Substitutions in a minibinder against an acetyltransferase

The target was an acetyltransferase, with this sequence: MITRRATVADARPIAAVQLRAWWRNYQDIVDTQHFLEWDEESRAAQWVDTLVTGLSETFVAEVAGSVCGFATVGPSREQDAAGDEGELWALYVDPPAQGAGVGTRLMAEAEQALRAAGHRAGVLRTLRDNGLARTFYERHGWSFVDGSAELHHWDTAHVLYRREL

The starting minibinder was: MDLKKIFIILSFFTDPIDASYIAEELSKRNIKNVEDIIEVFKEYVKERGLYEMYKKSLERLREHLEKVLK

The two are predicted to dock like this:
């Protein structure tokens, strides 16, 4: 297993990992036949633009020559963010690769990138009801920001986590 | 307009955090057509300094929304 900075060639594998993760979250809400026919291609095209514009940094994890996870960091999207906060925009690991330390290695890349960009703290949003993700972030030194406004998401919400870097 | 369907499309197009912020703004407005959705998306990314990241994809998003929201 290796982790490395993403290149444009990773756009399609990254899109596939992301869509598999999102599909697991949304399969009960959407008849996705029409979406899936173009959504991977559209996601990959967007990932090309994301990777070339330099407004974010993305890392991939490879197992046996295949991309099985990624993490992206960038400027905070929070309206009340302190000027020295960055954000973990995404961290996804395919289920077969979970438990092999992939998430820990991607988190290390993300934290180092946030620190190297000059951020003194990072923030992230995750689903309130995703206990596995919340446990993972807490184990890596991120803390739930009690009393922060939730970002509503249908029948649930995204909650805020923060870590000093 | 079916905000639930729009929210899911945006989540696949960008990500759930962006989509949640955009959907919140859409719910405050009288959204009549796809152009209104595109304008809110543009405002969102411009406010956050992300317009360059998305500007090429806006026409693909418009075309997809036109097709699916018919």
């Amino acid at each position: 297993m290796i982790t490395r900075r993403a290149t444009v060639a990773d756009a399609r594998p990254i899109a596939a990992v992301q869509l598999r993760a999102w599909w697991r979250n949304y399969q009960d809400i959407v008849d996705t036949q029409h979406f899936l026919e173009w959504d991977e291609e559209s996601r990959a095209a967007q990932w090309v633009d994301t990777l070339v514009t330099g407004l974010s940094e993305t890392f991939v994890a490879e197992v046996a020559g295949s991309v099985c996870g990624f993490a992206t960091v960038g400027p905070s999207r929070e309206q009340d963010a302190a000027g020295d906060e960055g954000e973990l925009w995404a961290l996804y690991v395919d289920p077969p690769a979970q438990g092999a330390g992939v998430g820990t290695r991607l988190m290390a890349e993300a934290e180092q990138a946030l620190r190297a960009a000059g951020h003194r703290a990072g923030v992230l949003r995750t689903l309130r009801d995703n206990g596995l993700a919340r446990t993972f972030y807490e184990r890596h030194g991120w803390s739930f920001v009690d009393g922060s406004a939730e970002l509503h998401h249908w029948d649930t919400a995204h909650v805020l986590y923060r870590r000093e870097l | 307009m079916d905000l639930k369907k729009i929210f899911i499309i945006l989540s696949f197009f960008t990500d759930p955090i962006d989509a949640s912020y955009i959907a919140e703004e859409l719910s405050k407005r009288n959204i009549k057509n796809v152009e209104d959705i595109i304008e809110v998306f543009k405002e969102y990314v411009k406010e956050r300094g992300l317009y360059e990241m998305y500007k090429k994809s806006l026409e693909r998003l418009r075309e997809h929304l036109e097709k699916v929201l018919k």

All structures and binding effects here are computed rather than measured, and could be mistaken.

The first trial combined T14D and Y44M, and predicted recognition of the target was far poorer than for the baseline, the starting design. The binder's Thr14 had made a backbone hydrogen bond to target Arg43, while its Tyr44 only grazed target Arg77. The variant could not be placed reliably, leaving the cause unclear.

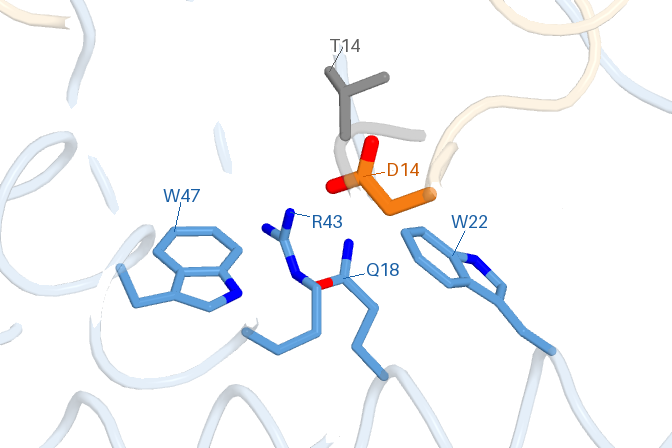
T14D on the baseline pose near target Trp22 and Arg43, with the old side chain gray, the new one orange and target residues blue. Only one of the repeated predictions is pictured each time, with dashes for its possible hydrogen bonds; the text counts only contacts that most of the models share.

With F13Y and Y54N, predicted binding trailed the baseline. Binder position 13 lost its backbone hydrogen bond to target Arg43. Position 54, in the fourth helix, left target Gln46 and hydrogen-bonded to the target backbone from Ser76 to Glu78. These new bonds belonged to a different pose, so they were no simple addition to the old interface.

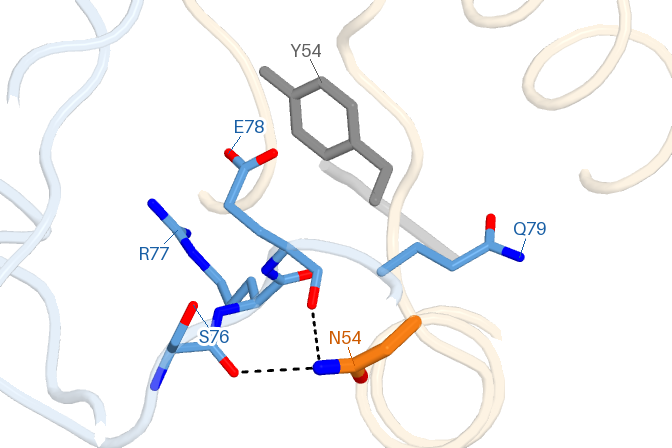
Y54N near target Ser76, Arg77 and Glu78, with the old binder laid onto the new pose.

K5S, Y44P and R48F together gave a severely impaired binder in the prediction, with no dependable pose. The binder's Lys5 had no steady contact, but its Arg48 had hydrogen-bonded to the backbone of target Arg77. Phenylalanine cannot replace that side-chain bond, and proline may have disrupted the third helix.

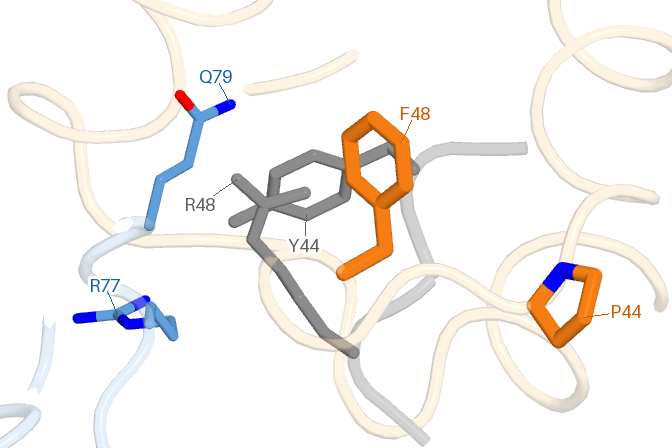
R48F and Y44P on the baseline pose near target Arg77 and Gln79.

The predicted effect of D15N with Y44I was to reduce binding sharply. Asp15, in the binder's first loop, had rested against target Trp22 and formed a salt bridge with target Arg77. Neutral asparagine lost the bridge and only brushed Trp22, while the new isoleucine made no lasting contact. The pose shifted, suggesting that the charge had helped anchor it.

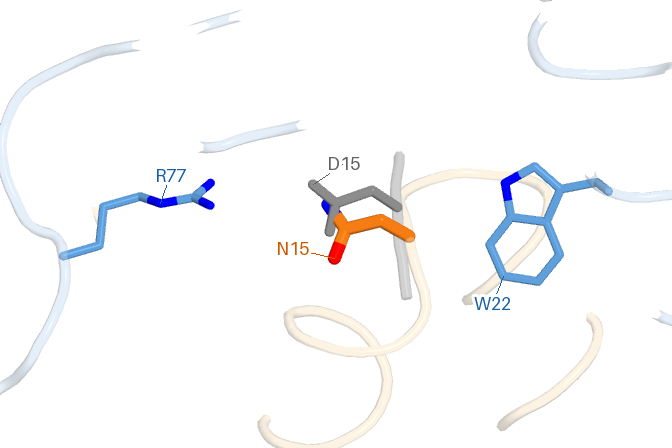
D15N near target Trp22 and Arg77.

In the F13M and I17Y variant, predicted recognition about equalled the baseline. Ile17, in the binder's second helix, had nestled among target Arg77, Arg125, Leu151 and His158. Tyrosine kept most of that packing and added hydrogen bonds to target Arg77 and Glu78. Binder position 13 again lost its bond to target Arg43, so gains and losses may have cancelled.

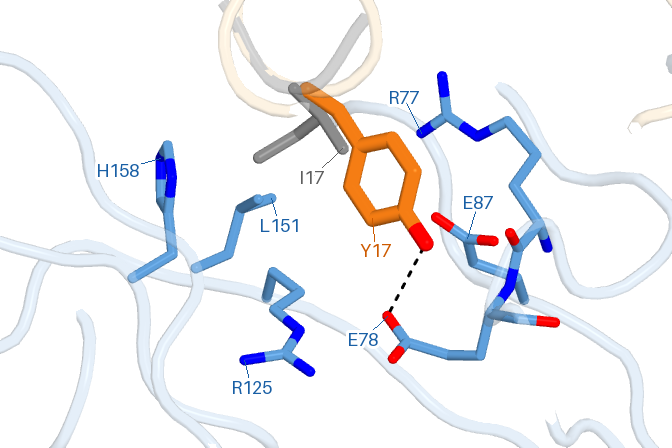
I17Y among target Arg77, Glu78, Arg125, Leu151 and His158.

Modelled binding with D15Y, D18W and S57L fell far behind the baseline, and no credible pose emerged. The binder's Asp15 and Asp18 had both paired with target Arg77, and its Ser57 had hydrogen-bonded to target Gln46. Replacing both carboxylates with bulky aromatics was a plausible cause.

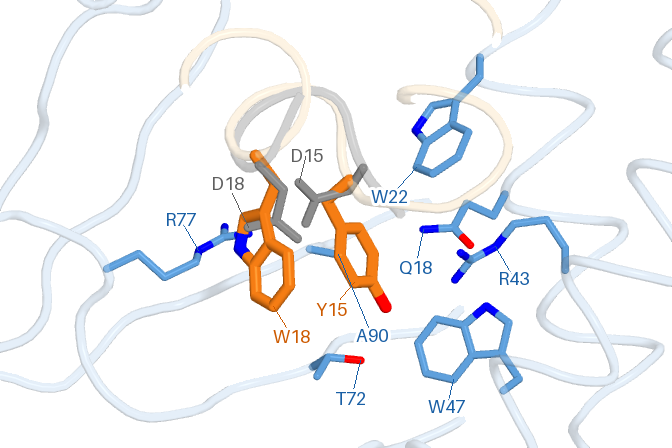
D15Y and D18W on the baseline pose near target Trp22, Arg43 and Arg77.

For F12I, D15I and V68K, the computed verdict was a much poorer binder, whose position remained uncertain. The binder's Phe12 had lain against target Leu19, Tyr26 and Asp39, whereas its Val68 had no steady partner. Loss of the charge at position 15 was again a suspect, though it was not isolated.

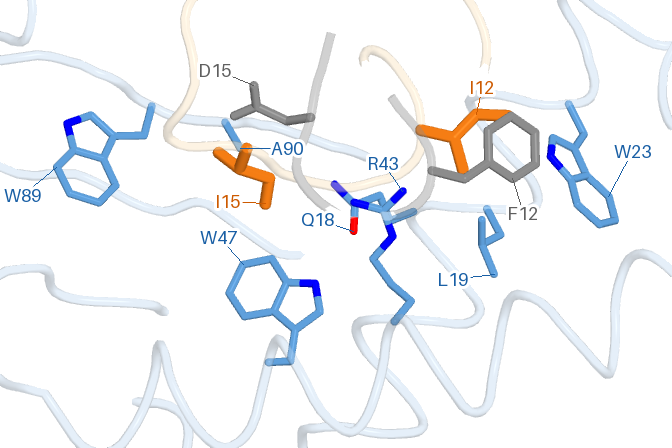
F12I and D15I near target Leu19, Trp23 and Arg43.

D15E with S57A did essentially nothing to predicted binding. The longer glutamate exchanged the salt bridge with target Arg77 for one with target Arg43, and hydrogen-bonded to target Gln18. Alanine gave up the serine's bond to target Gln46, which the binder's Arg60 now engaged. Retaining a negative charge at position 15 seemed to matter more than which arginine it met.

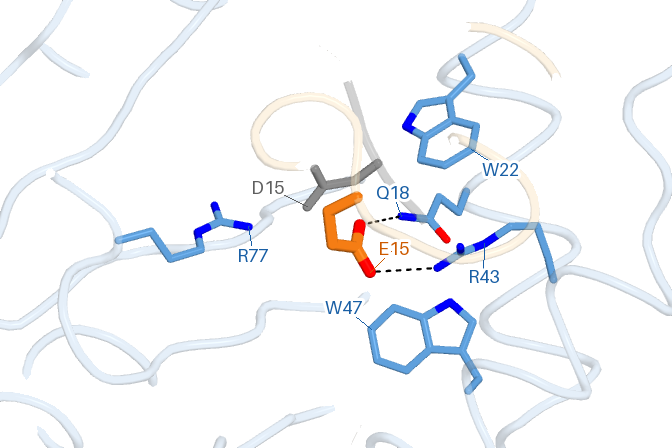
D15E among target Gln18, Trp22, Arg43 and Arg77.

With I8V, R48Q and H64M, predicted recognition was much poorer than the baseline's, without a settled pose. The binder's Ile8 had touched target Val30, its Arg48 had bonded to target Arg77, and its His64 had bonded to target Trp38. With three separate sites altered, no single substitution could be blamed.

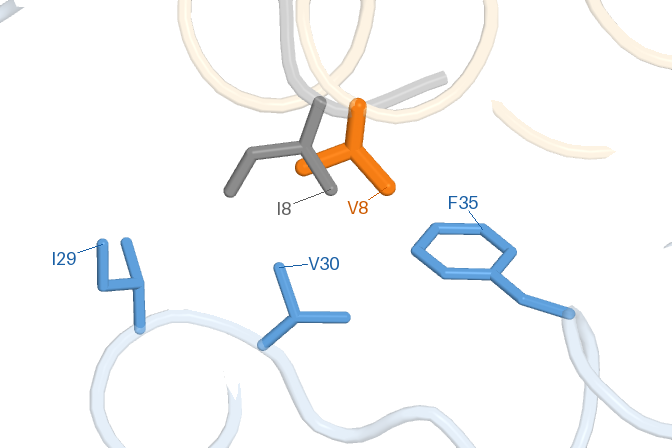
I8V on the baseline pose near target Ile29, Val30 and Phe35.

Computed binding by the F13W and H64V variant fell short of the baseline. Tryptophan kept the backbone bond to target Arg43 and reached target Ser42. Valine met target Phe35 and Trp38 but could not hydrogen-bond as histidine had. Contacts with target His153 and Arg77 also lapsed elsewhere, perhaps outweighing the added packing.

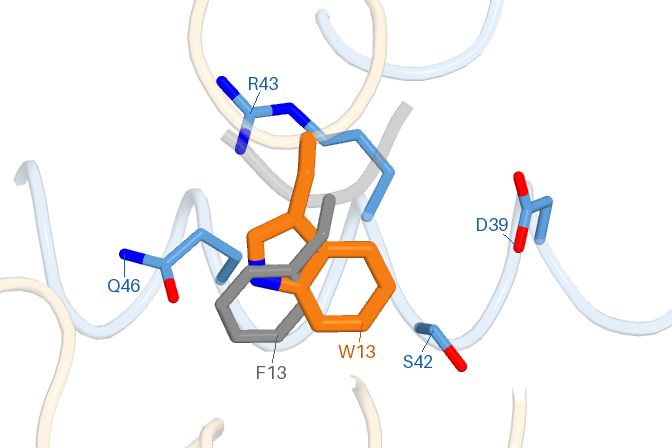
F13W near target Asp39, Ser42, Arg43 and Gln46.

T14D paired with I17F was predicted to make a greatly impaired binder, with no trustworthy placement. Phenylalanine lacks the hydroxyl of the tyrosine tolerated earlier at binder position 17. However, T14D had already appeared in one steep decline, so the loop beside target Arg43 could equally have been responsible.

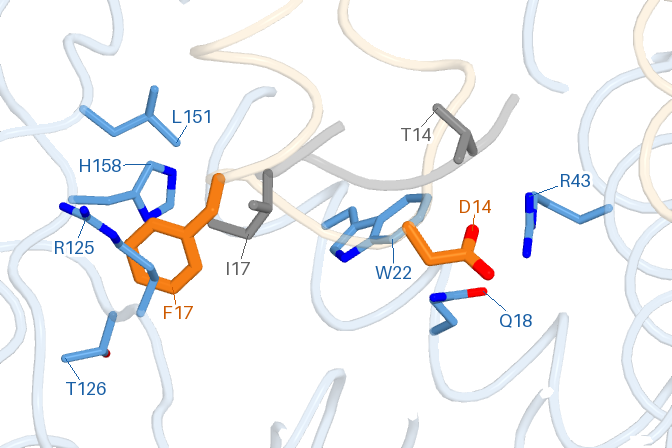
I17F and T14D on the baseline pose near target Arg43, Arg125, Leu151 and His158.

What L3A, F7M and L50E did to predicted binding was reduce it drastically, leaving the pose unresolved. The binder's Leu3 had skimmed target Trp154, its Phe7 had leaned on target His153 and Trp154, and its Leu50 had met target Leu55 and Trp89. Losing an aromatic ring and placing a charge against a hydrophobic patch could both have hurt.

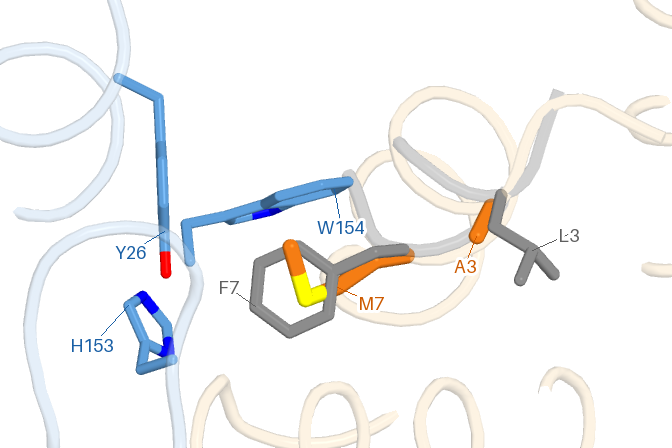
F7M and L3A on the baseline pose near target Tyr26, His153 and Trp154.

In the I17L and M53Q variant, modelled recognition was far below the baseline, and no convincing complex formed. The binder's Met53 had fitted against target Thr50, Leu55 and Trp89, with a backbone bond to Gln46. Glutamine may have been too polar there, although leucine also changed the shape presented to target Arg125 and Leu151.

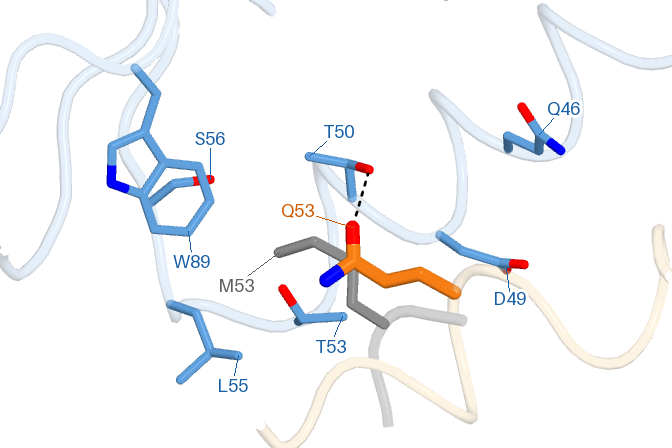
M53Q near target Gln46, Thr50, Leu55 and Trp89.

With I17D and M53L, predicted binding trailed the baseline by a wide margin, again without a reliable pose. Aspartate removed hydrophobic bulk beside target Leu151. Leucine kept binder position 53 nonpolar, so methionine's length and flexibility might matter, but both replacements of Met53 were confounded by changes at position 17.

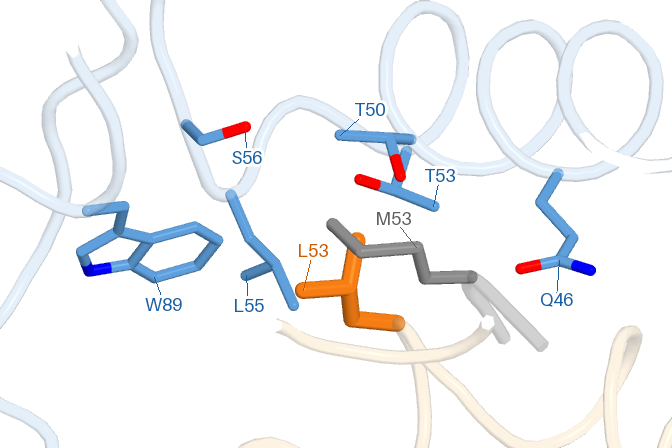
M53L near target Thr50, Thr53, Leu55 and Trp89.

I8F, S20A and Y21R yielded a binder predicted to be roughly equivalent to the baseline. Phenylalanine extended the contact with target Val30 to Trp22 and Phe35, while alanine lost the serine's hydrogen bond to target His153. Arginine formed salt bridges with target Glu78 and Glu150 but approached the like-charged target Arg125, possibly offsetting the gain. The starting design remained the baseline.

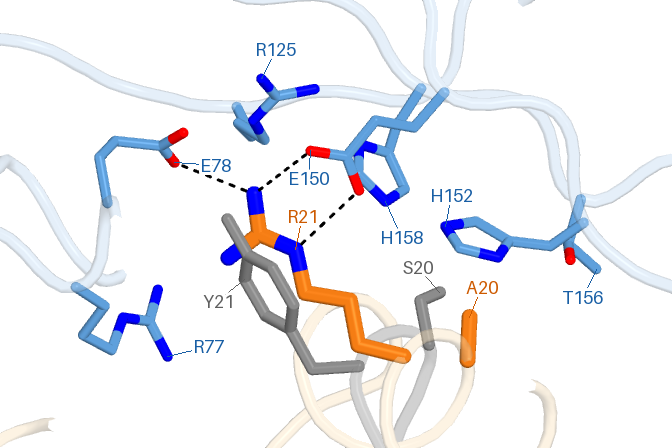
Y21R and S20A near target Glu78, Arg125, Glu150 and His152.

The predicted effect of K4I with F12N was to improve binding, and both were carried into a new baseline. Binder position 4 kept target Trp154 and traded Ile29 for Val30 and His34. At position 12, asparagine left the phenylalanine's contacts with target Leu19 and Tyr26, settled against Trp38, and hydrogen-bonded to Asp39 and, through backbone, Arg43. The binder's Ile8 and Ser11 also gained bonds to target Trp38. A small amide may have suited this polar stretch better than a ring, though the substitutions were not separated.

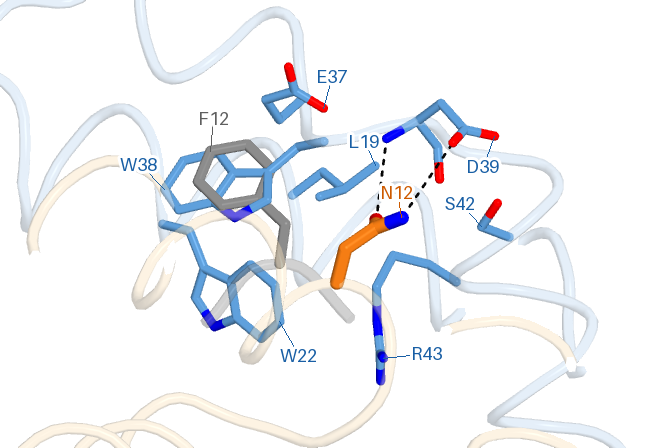
F12N near target Trp38, Asp39, Ser42 and Arg43.

With I8F, T14A and P16E added, predicted recognition improved over that baseline, and all three were kept. Phenylalanine retained the isoleucine's packing against target His34, Phe35, Glu37 and Trp38, losing a backbone bond but reaching Tyr26 and Val30. Alanine preserved the backbone bond to target Arg43, which needed no threonine side chain. Where the binder's Pro16 had simply rested on target Trp22 and Tyr26, glutamate hydrogen-bonded to both, and to Tyr92 and His158. A carboxylate plausibly suited these polar ring groups, but the credit could not be divided.

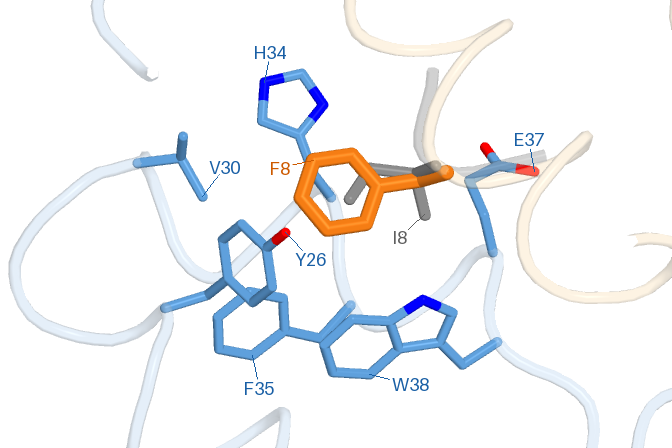
I8F among target Tyr26, Val30, His34, Phe35, Glu37 and Trp38.

The best design overall carried K4I, I8F, F12N, T14A and P16E. It had a confidently modelled interface and was predicted to bind far better than the start. Its sequence was: MDLIKIFFILSNFADEIDASYIAEELSKRNIKNVEDIIEVFKEYVKERGLYEMYKKSLERLREHLEKVLK

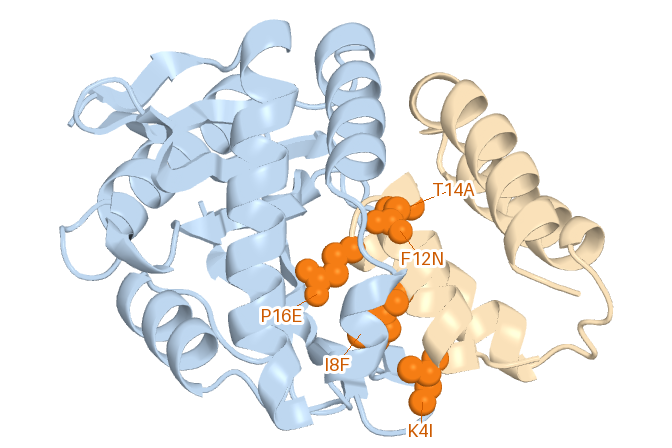
The final complex, with the target pale blue, the binder pale orange and side chains differing from the start as orange spheres.

The predictions favored a first helix with hydrophobic side chains at binder positions 4, 7 and 8, facing target Tyr26, His34, Phe35 and Trp154, and a small amide at 12 beside target Trp38 and Asp39. They also favored carboxylates: at binder positions 15 and 18 for target Arg77, and at 16 for target Trp22, Tyr26, Tyr92 and His158. Binder position 14 could be small and neutral, and 17 accepted isoleucine or tyrosine near target Arg125. Further along, the favored designs kept Arg48 for the target's Arg77 backbone, and nonpolar Leu50 and Met53 against target Trp89.

The predictions argued against removing the charge at binder position 15, placing aspartate at 14, or replacing Tyr44, Arg48 or Met53. Each of those changes came with others, so they are cautions rather than established rules.